# Side-chain choices in a minibinder against a DUF1033 protein

The surface this binder covers combines acidic side chains, exposed aromatic rings and a cysteine-containing stretch, spread over loops, strands and helical segments. It belongs to a DUF1033 domain-containing protein from Bacillales, and the binder is a helical miniprotein of 92 residues.

Target sequence: MYKVIYMKADYEPWWQFDGWEQTIQSVKEFDDLAEAKKYLENTLTNFENKFPFKAMKKERFWAFWSEDEIEFCEACDEDIQTYHGVVWEEIGQHTKKL

Starting binder: SMSPKEKERAAMRVLRLMLHKVQTGTAEVATVDRNAKKLLGFLPKDDTLLISMASALLGTVESMGGESPTKAESEILIEMIEDILEVYAEQN

Here is the predicted structure of the unmutated complex.
Amino acid sequence: MYKVIYMKADYEPWWQFDGWEQTIQSVKEFDDLAEAKKYLENTLTNFENKFPFKAMKKERFWAFWSEDEIEFCEACDEDIQTYHGVVWEEIGQHTKKL
Amino acid sequence: SMSPKEKERAAMRVLRLMLHKVQTGTAEVATVDRNAKKLLGFLPKDDTLLISMASALLGTVESMGGESPTKAESEILIEMIEDILEVYAEQN
Repeated sequence: MYKVIYMKADYEPWWQFDGWEQTIQSVKEFDDLAEAKKYLENTLTNFENKFPFKAMKKERFWAFWSEDEIEFCEACDEDIQTYHGVVWEEIGQHTKKL
Repeated sequence: SMSPKEKERAAMRVLRLMLHKVQTGTAEVATVDRNAKKLLGFLPKDDTLLISMASALLGTVESMGGESPTKAESEILIEMIEDILEVYAEQN
């Protein structure tokens, strides 16, 4: 089983800090690899068209953002960047990192 | 008062803020200094590794003489901040 996860957080998805699952906006699950990869590619293309900034790590984590999507961080006493994260996950492999 | 979980989240947000500002060339030394001090206040007191790393970050920033980090200083700060984030992520 394959998952394409969309998360929205004040950090990139590759950090996977404790509680990152609470940032998940949607999960799309597939049994077929080809269908999952096609969905992933379409998702990445859509986000690339929507957001001027992007980064990738380990061919598994993607971050997209625009500079005007910020949130005031009271602990920081400053604005902090919001990220749109995409995560590729394969179920049944416990430590699959690229 | 902040719970341990709230302090952990605050530490992560401060680290990410510092990293973003240094990476984009918008950091001021005074701001990084202030945020490094905030970071030390949010870290668990018994986490000697993270405290040591954050103290080294603060000491490095306080050694800087200009208003903004130089390119070389920025590369050092990025590496130090990323190392702290990686250790934090491994512990959680």

At the start, binder helix 1 runs across the site, touching target residues that include Asp10, Phe17, Cys76 and Ile80. Helix 2 meets target Ala75, Cys76 and Glu78, while helix 4 covers target Trp15 and Phe17.

Each round makes one substitution in the template, the best binder so far. All structures and binding effects here are computed, and only experiments could confirm them.

## 1. What does L17V do in helix 1?

Prediction: L17V improves binding in the model. Binder Leu17 rests against target Cys76 and Glu78. Valine keeps both neighbors and adds target Ile80, which suggests that a shorter, branched side chain fits this spot more snugly. Val17 enters the template.

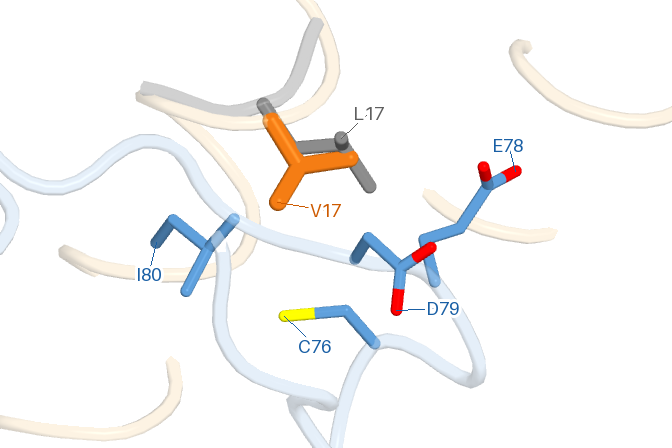
L17V beside target Cys76, Glu78, Asp79 and Ile80, with the old side chain gray, the new one orange and target residues blue. Only one of the repeated predictions is pictured each time, with dashes for its possible hydrogen bonds; only those that persist from model to model count as bonds in the text.

## 2. How does V14A fare a turn away?

Prediction: V14A scores far below the template. Binder Val14 sits against target Cys76, whereas the alanine variant cannot be placed reliably on the target. The two methyl groups removed may be needed to seat helix 1, though there are no dependable new contacts to compare.

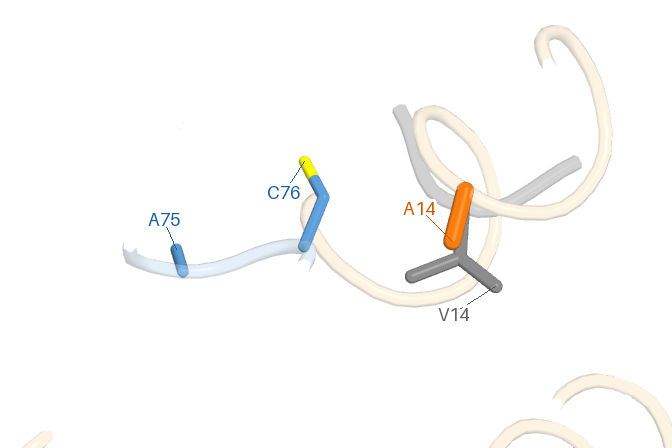
V14A with target Ala75 and Cys76.

## 3. What happens with R13L?

Prediction: R13L brings a large predicted loss. In helix 1, binder Arg13 forms a salt bridge with target Asp10 and lies against target Cys73 and Ile80. With leucine, no trustworthy arrangement of the complex emerges. Arginine probably suits this position because it offers both a charged tip and a long stem for packing.

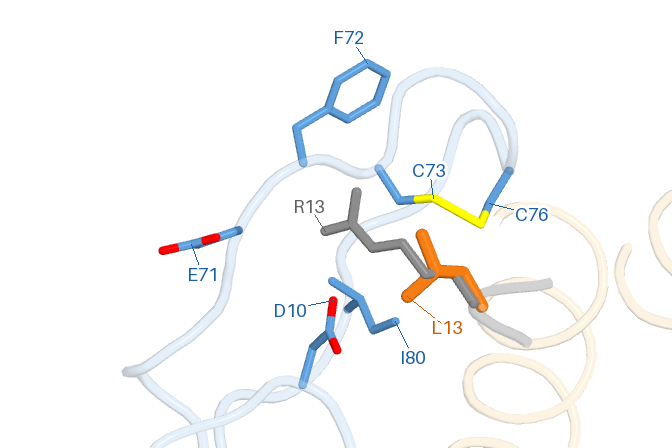
R13L among target residues including Asp10, Cys73 and Ile80.

## 4. How does N92W play out at the binder's C-terminus?

Prediction: N92W scores about level with the template. Binder Asn92 only grazes target Phe17 and Asp18, and tryptophan finds no lasting partner. Elsewhere, binder Arg13 gains a salt bridge to target Glu71 and binder Glu82 meets target Trp15, without a net benefit. Asn92 stays.

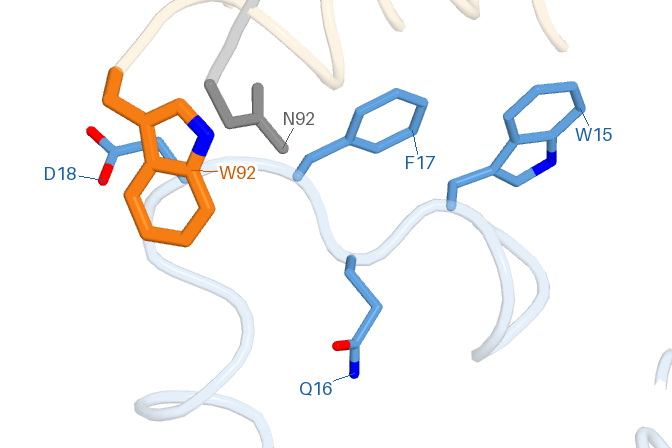
N92W near target Trp15, Gln16, Phe17 and Asp18.

## 5. What is the effect of R13I?

Prediction: R13I is predicted to impair binding. Isoleucine retains arginine's packing against target Cys73 and Ile80 and adds Cys76, but gives up the salt bridge to target Asp10. Although contacts form elsewhere, binder Val17 leaves target Cys76 and binder Phe42 leaves target Ala75. Both nonpolar replacements fall short, suggesting that packing alone cannot stand in for this charge.

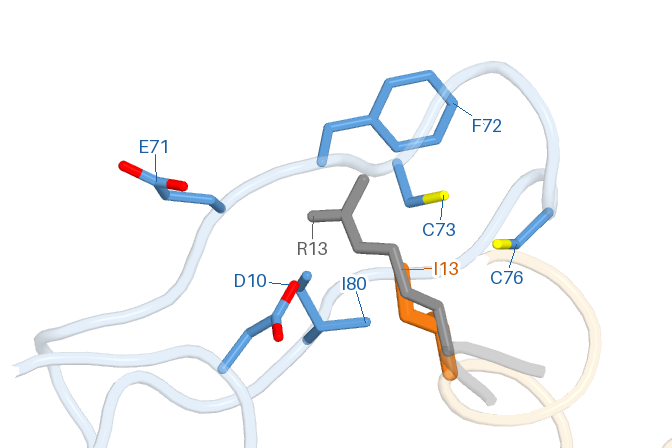
R13I with target Asp10, Cys73, Cys76 and Ile80.

## 6. Where does R16Q stand against the template?

Prediction: R16Q yields a large predicted gain. Binder Arg16, in helix 1, touches target Tyr11, forms a salt bridge with target Glu12 and hydrogen-bonds to target Tyr83. Glutamine keeps only the Tyr11 contact, but binder His20, Lys38 and Glu82 now settle against target Trp65, Cys76 and Trp15, respectively. A smaller residue may let the wider interface close, outweighing the lost salt bridge. Gln16 is carried forward.

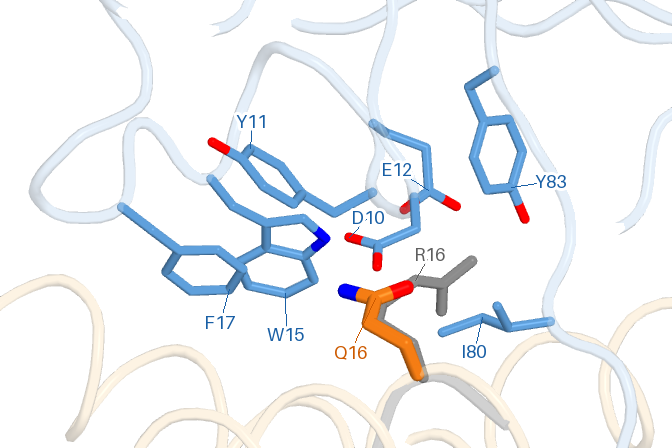
R16Q amid target residues including Tyr11, Glu12 and Tyr83.

## 7. What does N35Y do in helix 2?

Prediction: N35Y is predicted to bind much more weakly. Binder Asn35 just brushes target Cys76 and Glu78, while tyrosine lies against Glu78 and hydrogen-bonds to it. Binder Gln16 and His20 gain hydrogen bonds to target Glu12, yet His20 leaves target Trp65 and Gln81, and binder Thr31 leaves target Glu78. The bulky ring seems to make its contacts at the expense of packing elsewhere.

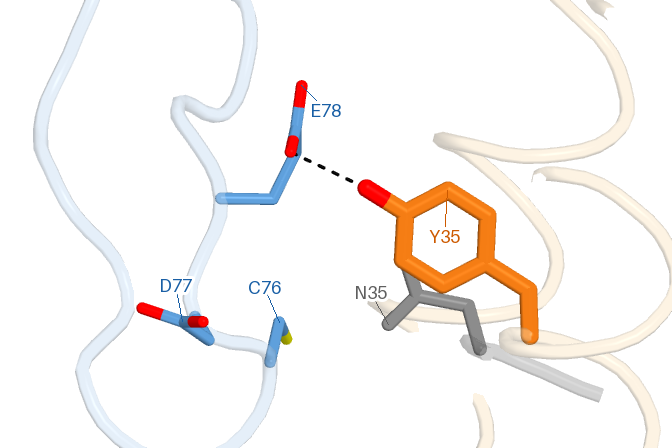
N35Y beside target Cys76, Asp77 and Glu78.

## 8. How does helix 4 respond to L85V?

Prediction: L85V scores below the template. Both leucine and valine at binder position 85 touch target Trp15 and Phe17, but with valine, binder Glu82 loses its contact with Trp15. Leucine's longer reach plausibly covers these aromatic rings better.

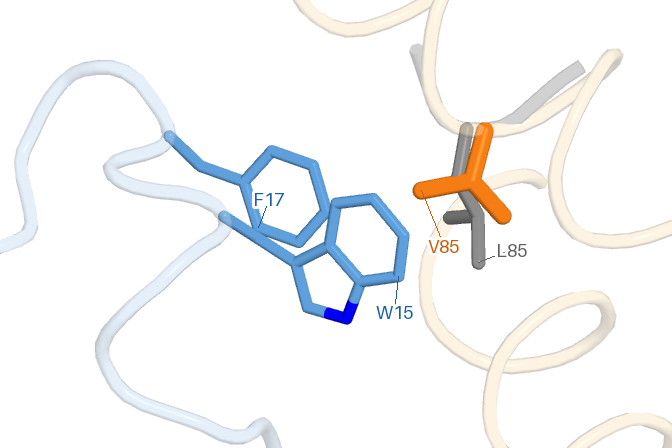
L85V with target Trp15 and Phe17.

## 9. What follows from the charge reversal R9E?

Prediction: A large predicted loss follows R9E. Binder Arg9, early in helix 1, forms a salt bridge with target Asp10, whereas glutamate holds no stable contact. The likely cause is that an attraction gives way to repulsion between two acids.

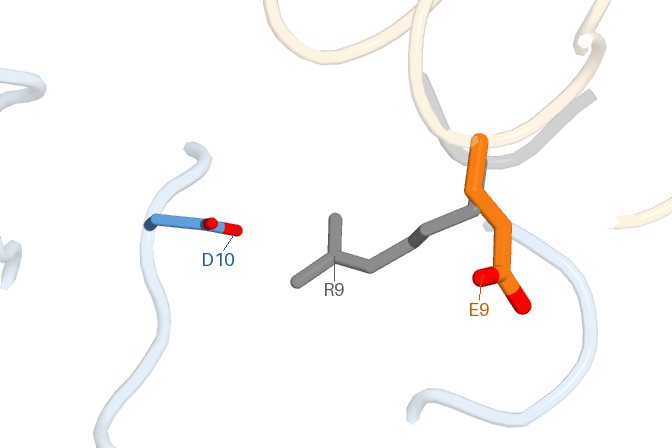
R9E and target Asp10.

## 10. How does L19F compare?

Prediction: L19F is expected to impair binding. At this helix 1 position, leucine and phenylalanine alike only skim target Trp15. Binder Glu82 loses its contact with that ring, while binder Met12, Gln16 and Asn92 gain contacts with target Tyr11, Glu12 and Asp18, respectively. These mixed changes do not clearly explain the result.

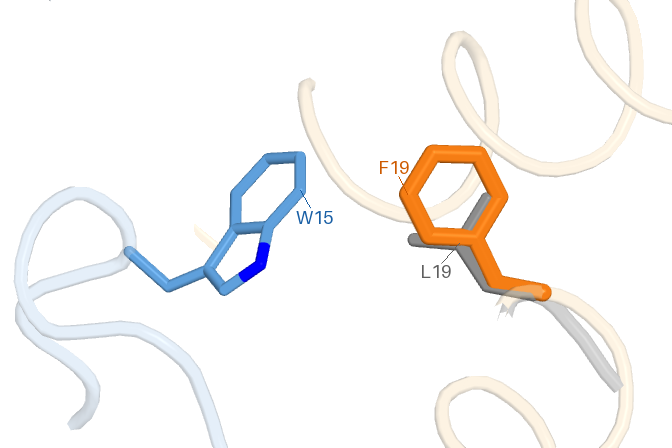
L19F near target Trp15.

## 11. What comes of N92Q?

Prediction: N92Q leaves predicted binding essentially unchanged. In the current template, binder Asn92 lightly touches target Gln16 and Asp18. Glutamine reaches target Phe17 and Asp18 and hydrogen-bonds to the latter's backbone. Contacts made by a chain end may be too mobile to add much, and the template keeps Asn92.

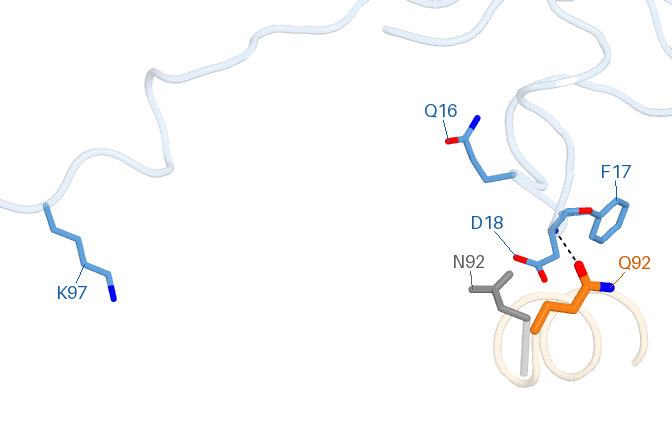
N92Q with target Gln16, Phe17, Asp18 and Lys97.

## 12. How does an aromatic residue fare in R9Y?

Prediction: R9Y scores far below the template. Tyrosine replaces the salt bridge to target Asp10 with a hydrogen bond. Binder Met12 gains target Tyr11, but binder Lys21 and Glu82 lose their packing against target Glu78 and Trp15, respectively. Together with R9E, this points to a need for positive charge at binder position 9.

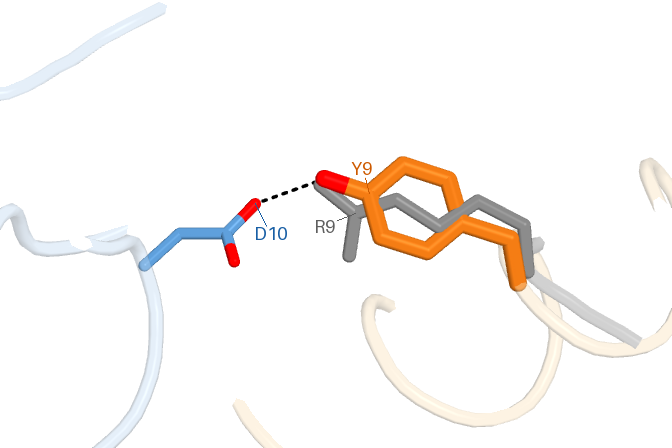
R9Y and target Asp10.

## 13. What happens when M12E adds an acid to helix 1?

Prediction: M12E is predicted to impair binding severely. Binder Met12 lies against target Phe17; glutamate finds no steady partner, and the binder shifts on the target. Binder His20 now meets target Tyr11 and Phe17, while binder Arg9, Arg13 and Gln16 lose target Asp10, Ile80 and Tyr11, respectively. Burying a charge against an aromatic face is probably too costly for the original arrangement to hold.

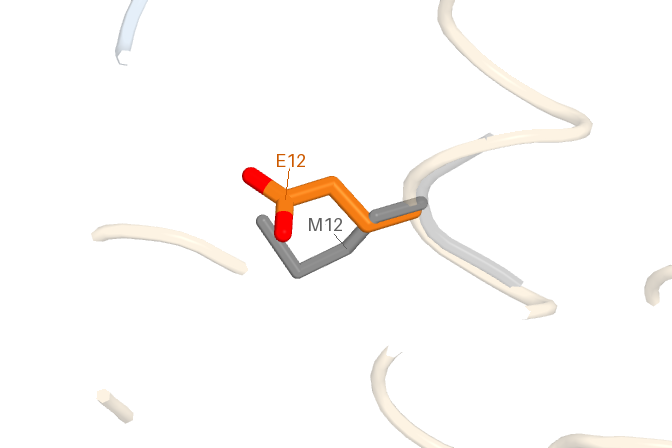
M12E with the old binder laid onto the new pose, and no target residue close enough to be drawn.

## 14. What does M12I do at the same position?

Prediction: M12I is predicted to bind more tightly. Isoleucine preserves methionine's contact with target Phe17, although binder Lys21 stops packing against target Glu78. The contacts alone do not account for the gain; a stiffer nonpolar side chain may give up less freedom on binding. Ile12 joins the template.

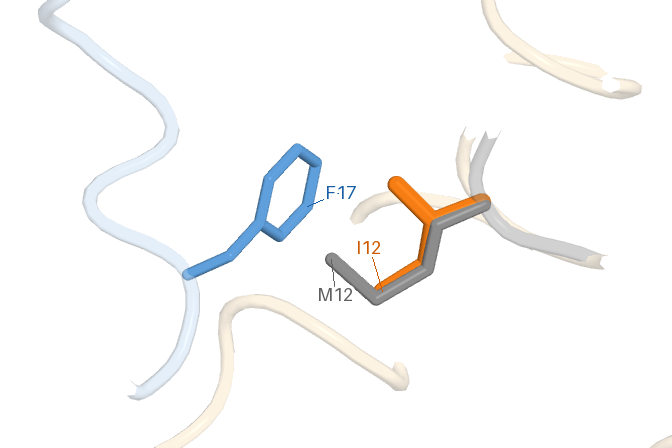
M12I beside target Phe17.

## 15. Where does N35L stand?

Prediction: N35L scores above the template. Where binder Asn35 hardly reaches target Cys76 and Glu78, leucine nestles against both. Binder Lys21 regains its packing with target Glu78, while binder His20 leaves target Trp65. Leucine appears to fill a space that asparagine leaves open and tyrosine crowds, and it also suits a helix well. Leu35 is carried forward.

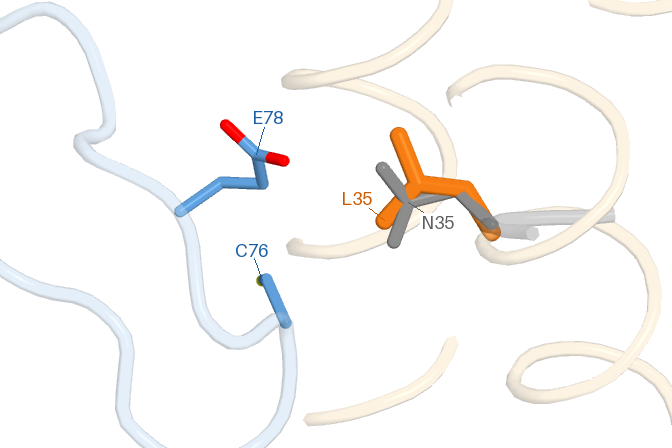
N35L with target Cys76 and Glu78.

## 16. What is the effect of E82L in helix 4?

Prediction: E82L gives a predicted loss. Leucine touches target Trp15, as binder Glu82 does. Over in helix 1, however, binder Arg9 loses its salt bridge to target Asp10 and binder His20 its hydrogen bond to target Tyr83. The cost may therefore be indirect, arising from how the binder sits.

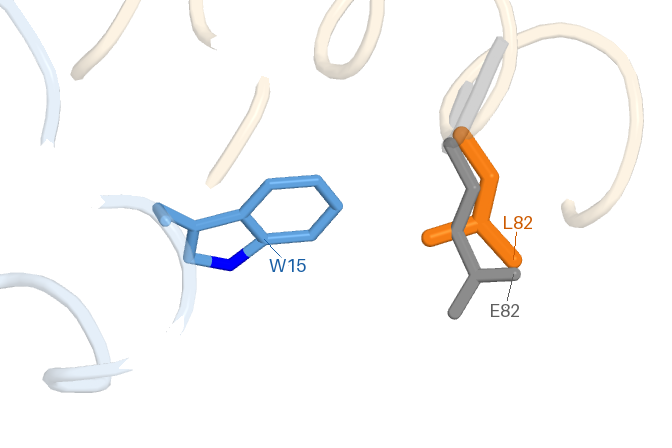
E82L beside target Trp15.

## 17. How does the shorter amide of Q16N compare?

Prediction: Q16N makes no appreciable predicted difference. Binder Gln16 now rests against target Tyr11 and hydrogen-bonds to target Glu12, while asparagine makes only glancing contact with these and their neighbors. This suggests that the benefit of R16Q owes more to removing arginine than to glutamine's own contacts. Gln16 stays.

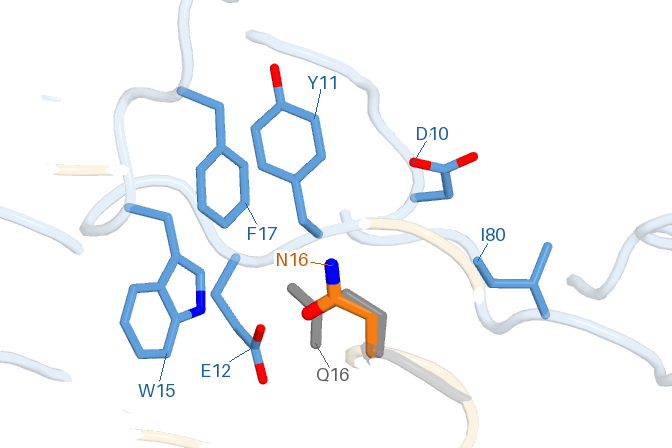
Q16N among target residues including Asp10, Tyr11 and Glu12.

## 18. What does Q91R do in helix 4?

Prediction: Q91R scores on a par with the template. Neither glutamine nor arginine at binder position 91 engages the target consistently, and binder Glu86 loses its contact with target Trp15 at no evident cost. An added positive charge seems to offer little without a partner, even near an acidic surface. Gln91 is retained.

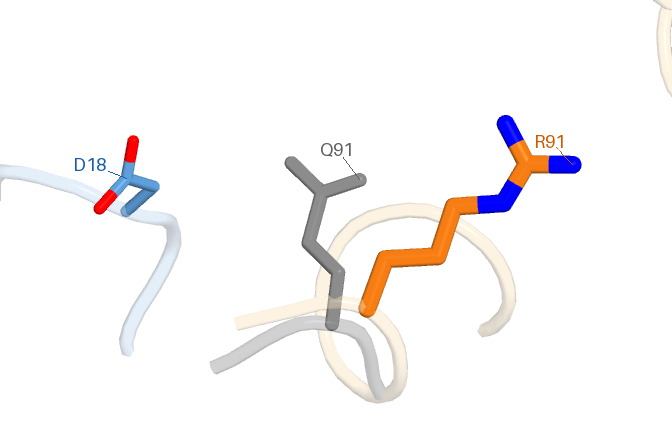
Q91R with target Asp18.

## Which design comes out on top?

The best design is the template from round 15, carrying M12I+R16Q+L17V+N35L. It scores far above the starting binder, and its interface is modelled with confidence.

Final binder: SMSPKEKERAAIRVLQVMLHKVQTGTAEVATVDRLAKKLLGFLPKDDTLLISMASALLGTVESMGGESPTKAESEILIEMIEDILEVYAEQN

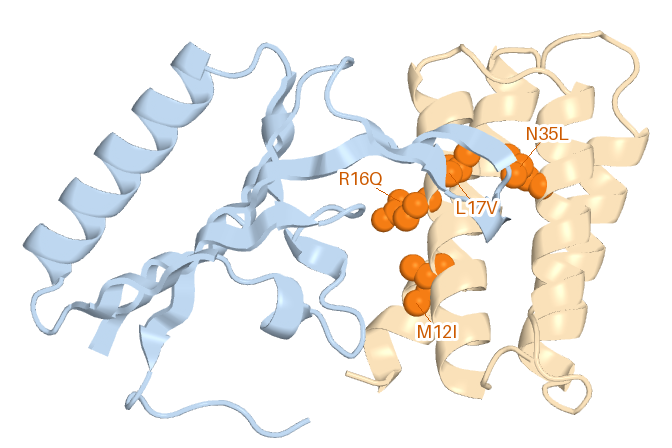
The whole final complex, with the target pale blue, the binder pale orange and the side chains of M12I+R16Q+L17V+N35L as orange spheres.

## What does this target want from a binder?

The predictions favor positive charges placed directly opposite the target's acids. Binder Arg9 and Arg13 both pair with target Asp10, and every replacement tried for them scores lower. Binder Lys21 and Arg34 similarly pair with target Glu78, though no round tests them.

They also favor nonpolar side chains sized to their sites. Binder Val14, Val17 and Leu35 gather around target Cys76, with Val17 also reaching target Ile80. At the aromatic patch, binder Ile12 covers target Phe17 and binder Leu85 spans target Trp15 and Phe17. Binder position 16 does better with a neutral amide than with arginine, and position 82 better with glutamate than with leucine. The substitutions tried at binder positions 91 and 92 matter little.

The changes to avoid in the binder, by these predictions, are removing arginine at 9 or 13, placing an acid at 9 or 12, shrinking Val14 or Leu85, and introducing an aromatic ring at 19 or 35.